Biochemist: The target is dUTP diphosphatase from Clostridium: MKNLTLKIKMMDKNLTKIGGDILGEWYDLRCSDLISLNGQDIGISKMFERTKIKYKKGDILQLGLGIATELPEGYEAVINPRSSTFKNYGFLLTNSQGVIDCTYRGQWMAMVYCTRDGEISYNDRFLQFRIQKQQPLINIEFVDELSQTKRGEGGYGSTGVK

The starting minibinder is: GYDVNDPSWEKVQVIEVKGETYYVVLKDGIATLLDADGEPLLEKQVPKNPTDEEFQKAVKIFKFLQKDYLVPEKKN

Backbone model:
């Protein structure tokens, strides 16, 4: 079996390299830059390692993740919060889940809604990603009836609770 | 750290935010926010040879961020 190659450009060379501190299925993503704030372009080009962003409840932050990639053909990247992201930062991703298509070569970014006051430091891990195959080509057929199954239009407990 | 007295800076401006001193320095199309000890916090690209207005726009952004959105590193 041939392993896939993911080419990563560390646009911010001071970040911990992708995969350097991960042995699991997902790779951590780190805070590199503040791109926009509440819909306004801030235009910061570098955030230094001691910098800590203090935000308020209701803020919307667009954070740069400091990398760009060349995904293998037919694959996409999926970006989610880590299990600790809400506890540590109070962030919700504004798009619920990020998707990076295989042709995108720009910096990865994330837009988060701040549910409370908090802070995030440069190089903090606050998201994670994996790659996966794109949806295959799908033919769509509109029908008046669907085939029957045991589940069918069954109500409560149609598949059981075990 | 950066030396704010380095003669190679094209501009050096002292600013005060919440009673604390910071510097904004300009060189080669890059404006850099420094703390009182000359340690860099942020960079912002500006036009090369910016007008005073263009430079002050960057200064205003740095002051805004430092007032409400940046936390100095704690000494411990």
């Amino acid at each position: 079996m041939k392993n896939l190659t993911l080419k990563i450009k560390m646009m911010d060379k001071n970040l911990t390299k992708i995969g350097g501190d991960i042995l699991g299925e997902w790779y951590d993503l780190r805070c590199s830059d503040l791109i926009s704030l509440n819909g306004q372009d801030i235009g910061i080009s570098k955030m230094f390692e001691r910098t800590k962003i203090k935000y308020k409840k209701g803020d919307i932050l667009q954070l740069g993740l400091g990398i760009a990639t060349e995904l293998p053909e037919g694959y996409e990247a999926v970006i989610n919060p880590r299990s600790s992201t809400f506890k540590n930062y109070g962030f919700l991703l504004t798009n619920s889940q990020g998707v990076i298509d295989c042709t995108y070569r720009g910096q990865w970014m994330a837009m988060v809604y701040c549910t409370r006051d908090g802070e995030i430091s440069y190089n903090d891990r606050f998201l994670q990603f994996r790659i996966q195959k794109q949806q295959p080509l799908i033919n769509i057929e509109f029908v008046d009836e669907l085939s029957q199954t045991k589940r069918g239009e069954g109500g409560y407990g149609s598949t059981g609770v075990k | 750290g950066y030396d704010v007295n380095d003669p190679s800076w094209e501009k050096v401006q002292v600013i005060e935010v919440k009673g604390e001193t910071y510097y904004v320095v300009l060189k080669d199309g890059i404006a850099t926010l420094l703390d009182a000890d000359g340690e860099p916090l942020l960079e912002k690209q500006v036009p090369k040879n910016p007008t005073d207005e263009e430079f002050q726009k960057a200064v205003k952004i740095f002051k805004f961020l430092q007032k409400d959105y940046l936390v100095p590193e704690k000494k411990n």

The structures and binding effects discussed here may be plausible, but they are computed, not measured.

What does L42E/K44R/D68S do to the binder?

Structural biologist: It is expected to hurt. Binder L42, on strand 4, rests against target I44 and M47, whereas glutamate only grazes that area, probably because a charge suits these nonpolar neighbours poorly. R44 keeps the hydrogen bond to target I42's backbone and adds contact with target G43, while position 68 stays peripheral.

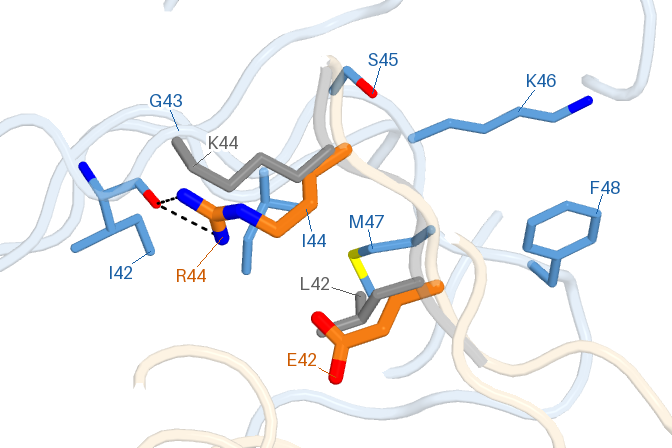
K44R and L42E beside target I42 through F48, with old side chains gray, new ones orange and target residues blue. The close-ups each come from a single predicted structure, whose polar contacts are dashed; only those that persist from model to model count as bonds in the text.

Biochemist: What about F62I/E73D?

Structural biologist: Little change is expected. Binder position 62, on the helix, loses target I44, while loop residue D73 gains a backbone hydrogen bond to target R50 and contact with target K52. Loss and gain may cancel.

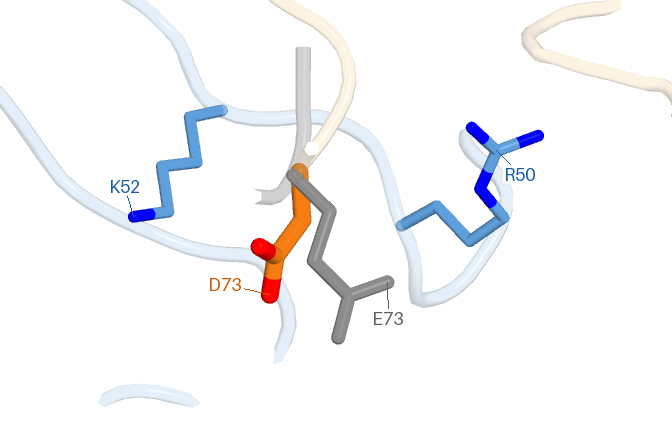
E73D beside target R50 and K52.

Biochemist: And K44R/F62Y/E73F?

Structural biologist: This mutant should be about level with the start. R44 bonds to target I42's backbone as lysine does, F73 still lies against target R50, and Y62 only skims target I44. Close packing at 62 seems dispensable.

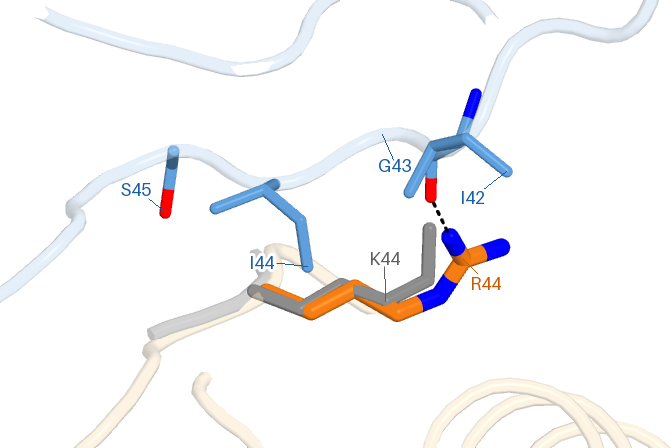
K44R beside target I42, G43, I44 and S45.

Biochemist: How does K44L/Y69E fare?

Structural biologist: It is expected to hurt badly, and the binder can no longer be placed reliably. In the starting design, helix residue Y69 nestles against target L37, Y55 and D59, hydrogen-bonding to the last. Glutamate would remove the ring and bring two acids together, though losing K44's polar tip may also matter.

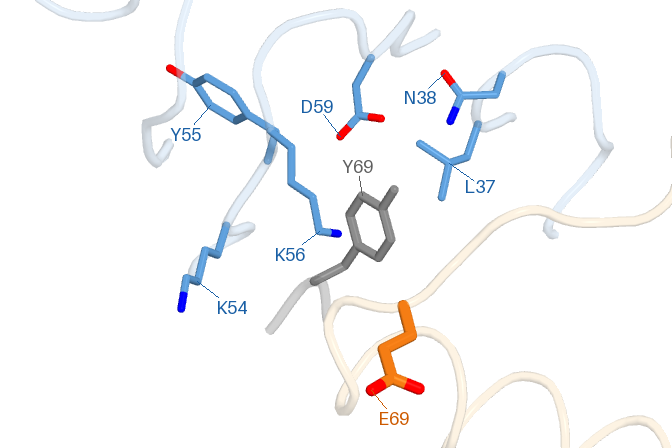
Y69E, laid onto the earlier design's pose, near target L37, K54, Y55 and D59.

Biochemist: What comes of E43M/E73Q?

Structural biologist: The predicted effect is neutral. Methionine preserves binder position 43's backbone hydrogen bonds to target S45 and K46, which need no particular side chain, and its packing against target K46 and F48. Q73 loosens contact with target R50 at no evident cost.

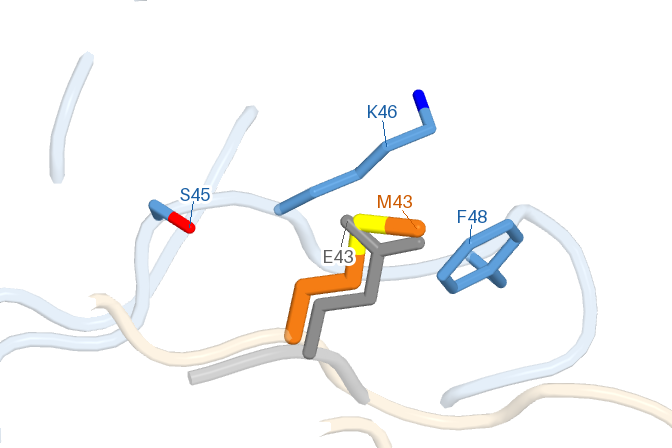
E43M beside target S45, K46 and F48.

Biochemist: And Y2A/Q45L?

Structural biologist: No real difference is expected. Binder position 2 gives up a glancing contact with target F48, and L45 settles closer to target S45. The starting design remains the incumbent, the best so far.

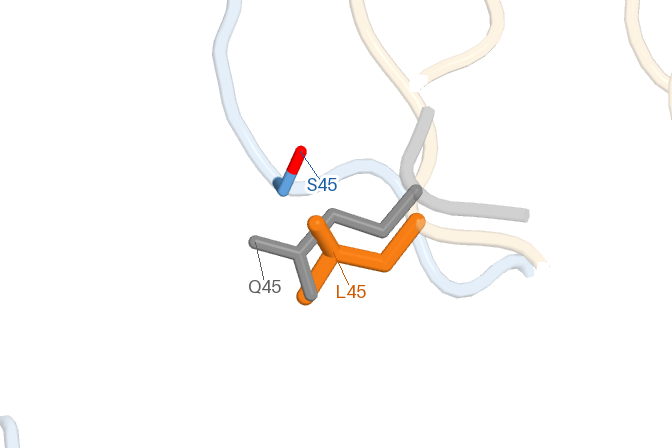
Q45L beside target S45.

Biochemist: What happens with V71E/P72I?

Structural biologist: This pair is expected to help, and the mutant becomes the incumbent. On binder strand 5, E71 retains valine's backbone pairing with target K52 and adds a salt bridge to target K54, despite the like charge of target E119 nearby. I72 reaches target R50, whereas proline has no lasting contact. Either replacement could supply the gain.

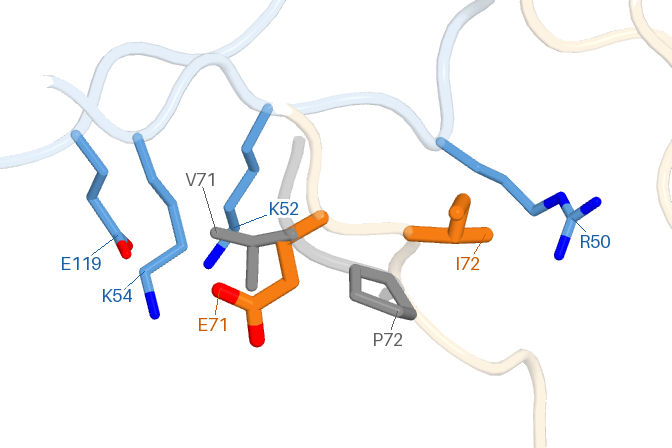
V71E and P72I among target R50, K52, K54 and E119.

Biochemist: On that background, what does L42Q/Y69F do?

Structural biologist: It is predicted to hurt. Q42 keeps target I44 but loses target M47. F69 still meets target L37, but lacks the hydroxyl that bonds to target D59. Both losses plausibly contribute.

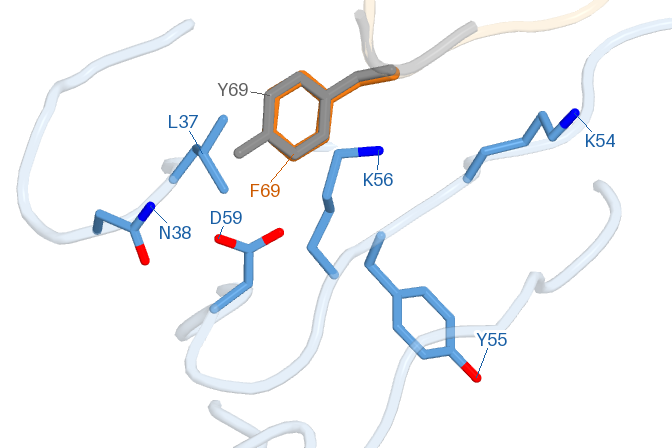
Y69F near target L37, K54, Y55 and D59.

Biochemist: How about Y69M/L70V?

Structural biologist: That is also expected to hurt. V70 preserves contact with target T51, and M69 holds on to target L37 and K54, but the packing and hydrogen bond with target D59 disappear. This again suggests that tyrosine's polar tip matters.

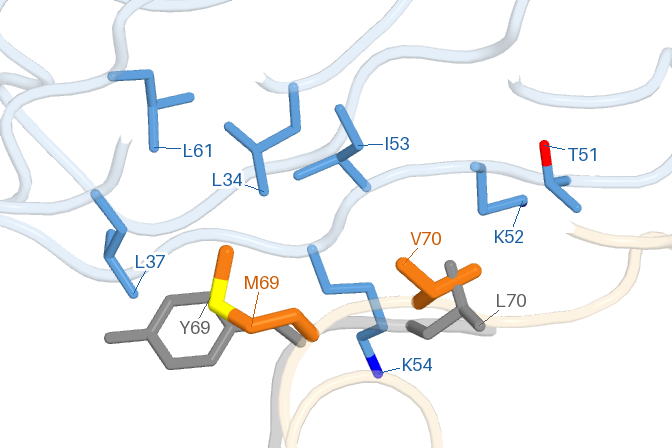
Y69M and L70V near target L37, T51, I53 and K54.

Biochemist: And P40M/E73W?

Structural biologist: The prediction is that it hurts. M40 touches target F48 as proline does. In the incumbent, E73 now forms a salt bridge with target K52, which tryptophan cannot make. The starting design lacks that bridge, perhaps explaining why it tolerates uncharged replacements at 73.

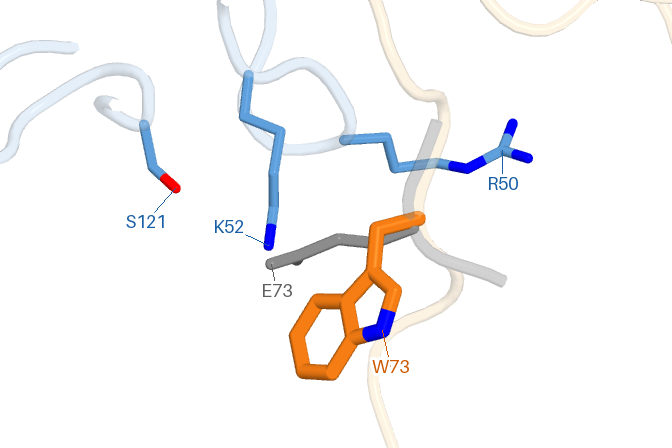
E73W beside target R50, K52 and S121.

Biochemist: What does Q66L/D68Y/E73D bring?

Structural biologist: It is expected to help, so all three replacements enter the incumbent. Y68 gains a hydrogen bond involving the backbone with target K56, which aspartate only brushes. D73 keeps the salt bridge to target K52 and adds packing against target R50. Position 66 makes no stable target contact either way, and the credit cannot be divided.

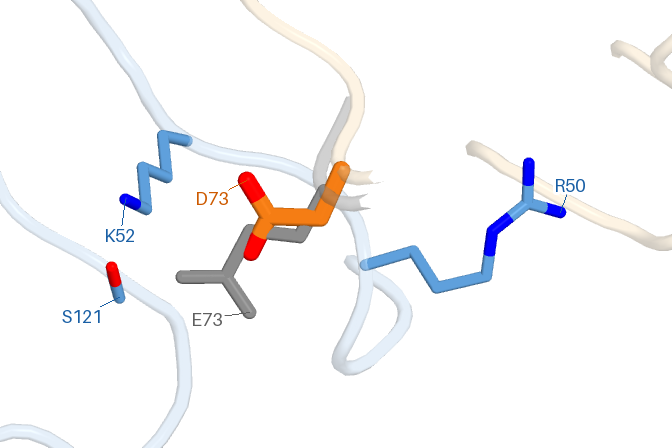
E73D beside target R50, K52 and S121.

Biochemist: What about L41M/E71W?

Structural biologist: This mutant is expected to hurt. M41 retains the backbone bonds to target F48 and T51. W71 lies against target K52 and K54 but forfeits the salt bridge to the latter, and the added packing apparently fails to compensate.

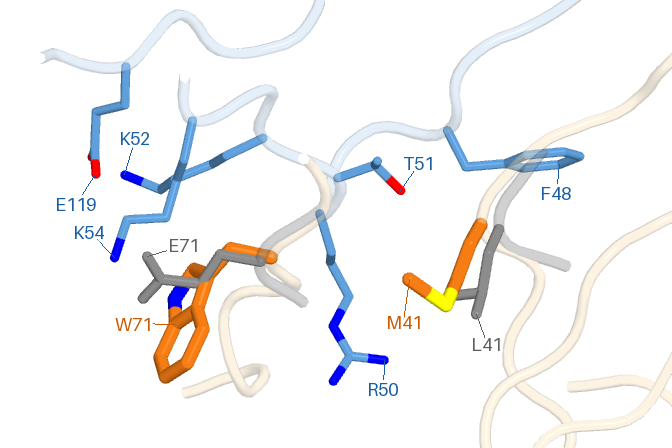
E71W and L41M near target F48, T51, K52 and K54.

Biochemist: And L42F/E43H/F62L?

Structural biologist: It is predicted to hurt severely, with no dependable binding arrangement. The incumbent's L42 fits against target I44, M47 and T51, while E43 pairs with the target strand and F62 meets target I44. Phenylalanine at 42 might crowd that pairing, but without trustworthy contacts the cause stays open.

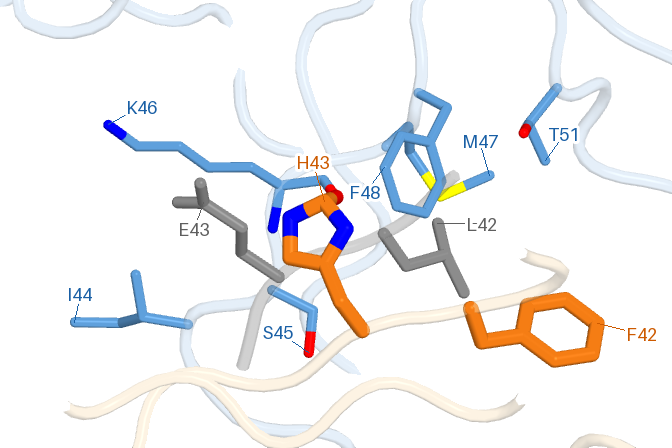
E43H and L42F with target I44 through F48 and T51.

Biochemist: How does D35Y/L42E come out?

Structural biologist: It is expected to hurt greatly. Y35 trades a salt bridge with target R50 for simple packing. E42 occupies leucine's place against target I44, M47 and T51, where burying a charge is probably costly. Binder D73 also loses its bridge to target K52.

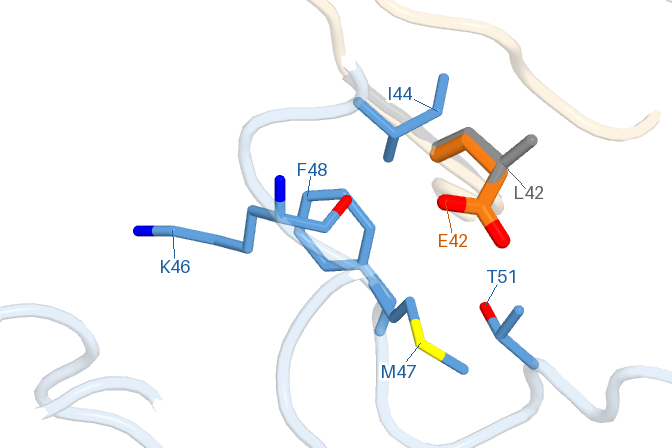
L42E among target I44, M47, F48 and T51.

Biochemist: What is the effect of P40F/Q45K?

Structural biologist: These replacements are expected to help, and both join the incumbent. Proline at binder loop position 40 reaches only target F48, but the broad phenylalanine ring covers target K46, M47 and F48. K45 draws away from target S45, so the ring is the likelier contributor. Other contacts shift too: binder L70 gains target I53, while D35's salt bridge and Y68's hydrogen bond are lost.

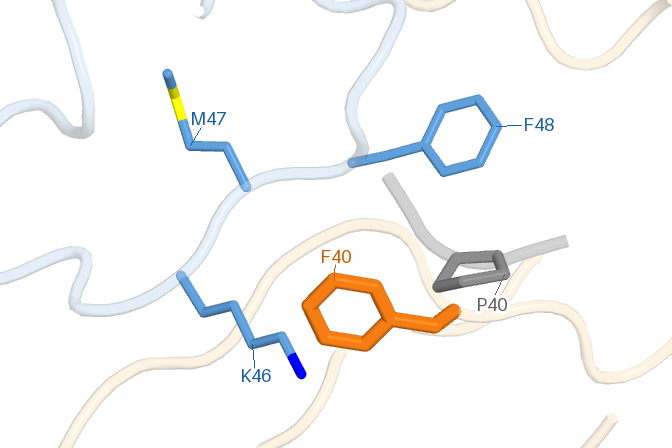
P40F beside target K46, M47 and F48.

Biochemist: And L41T/E71K?

Structural biologist: The pair is expected to hurt a great deal. T41 loses the backbone pairing with target F48, and its neighbours F40 and L42 shed packing. K71 puts a positive charge beside target K54 in place of a salt bridge. Both could contribute.

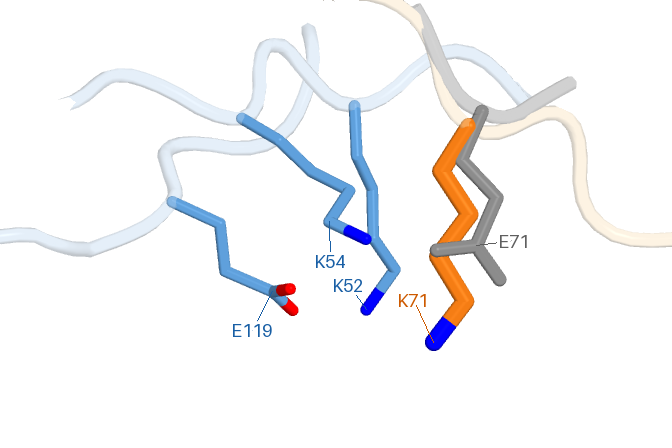
E71K beside target K52, K54 and E119.

Biochemist: What happens with E43I/L70D?

Structural biologist: It is predicted to hurt sharply. L70 sits against target T51 and I53, whereas aspartate, presumably preferring water, holds neither. I43 still pairs with target S45 and K46, but the binder shifts and L41 loses its backbone bond to target F48.

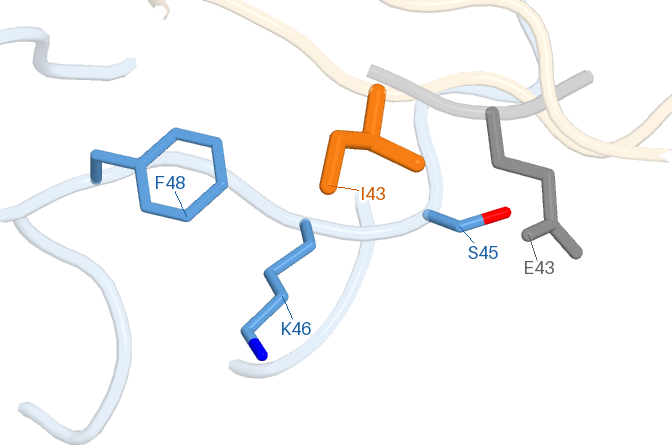
E43I beside target S45, K46 and F48.

Biochemist: How about E43Q/I72D?

Structural biologist: This too is expected to hurt badly. The incumbent's I72 now leans on target F48 and T51. Aspartate abandons both, and neighbouring D73 loses its backbone bonds to target R50. Q43 keeps the strand pairing but drops a hydrogen bond to target S45. Lost nonpolar packing at 72 seems the larger problem.

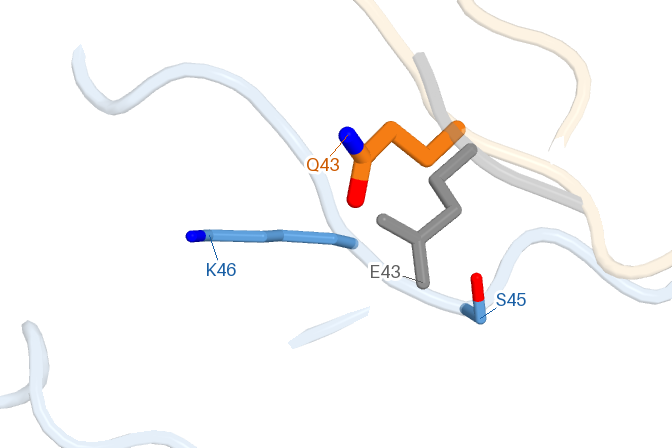
E43Q beside target S45 and K46.

Biochemist: And F40Y/L70H/N76A?

Structural biologist: It is expected to hurt substantially. H70 loses target T51 and I53, again suggesting that this spot needs a nonpolar side chain. Y40 gains a hydrogen bond to target K46's backbone but releases target M47, and binder Y69 loses its bond to target D59. A76 gives up only a faint contact with target R50.

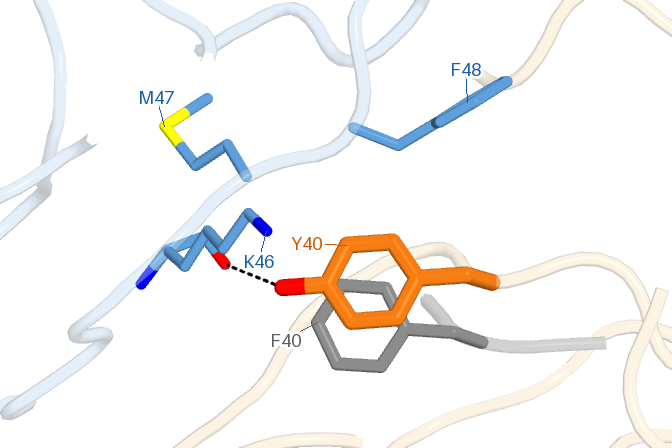
F40Y beside target K46, M47 and F48.

Biochemist: Which design is best overall?

Structural biologist: The incumbent, carrying P40F/Q45K/Q66L/D68Y/V71E/P72I/E73D. Together these replacements are expected to help greatly relative to the start, and the interface is predicted with confidence.

Its sequence is: GYDVNDPSWEKVQVIEVKGETYYVVLKDGIATLLDADGEFLLEKKVPKNPTDEEFQKAVKIFKFLLKYYLEIDKKN

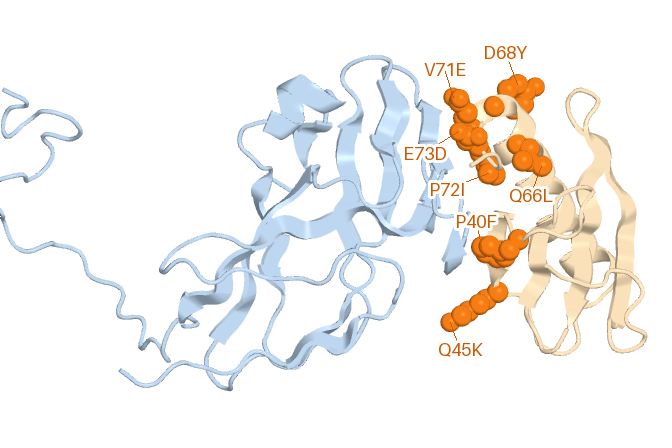
The whole final complex, with the target pale blue, the binder pale orange and side chains that differ from the start as orange spheres.

Biochemist: So what does this target want from a binder?

Structural biologist: The predictions favor two stretches of backbone pairing: binder 41 and 43 with target S45, K46 and F48, and binder 69, 71 and 73 with target K54, K52 and R50. Side-chain preferences are inferences, since every mutant combines replacements.

Nonpolar packing is favored around those stretches: phenylalanine at 40 over target K46 to F48, leucine at 42 against target I44 and M47, leucine at 70 against target T51 and I53, and isoleucine at 72 against target F48 and T51. Tyrosine suits 69, offering a ring to target L37 and a hydroxyl to target D59. Acids suit 71 and 73, near the target's lysines, though only E71's salt bridge persists in the final model.

The predictions disfavor polar or charged side chains at 42, 70 and 72, replacing Y69, removing the negative charge at 71, and anything that disturbs the backbone pairing at 41.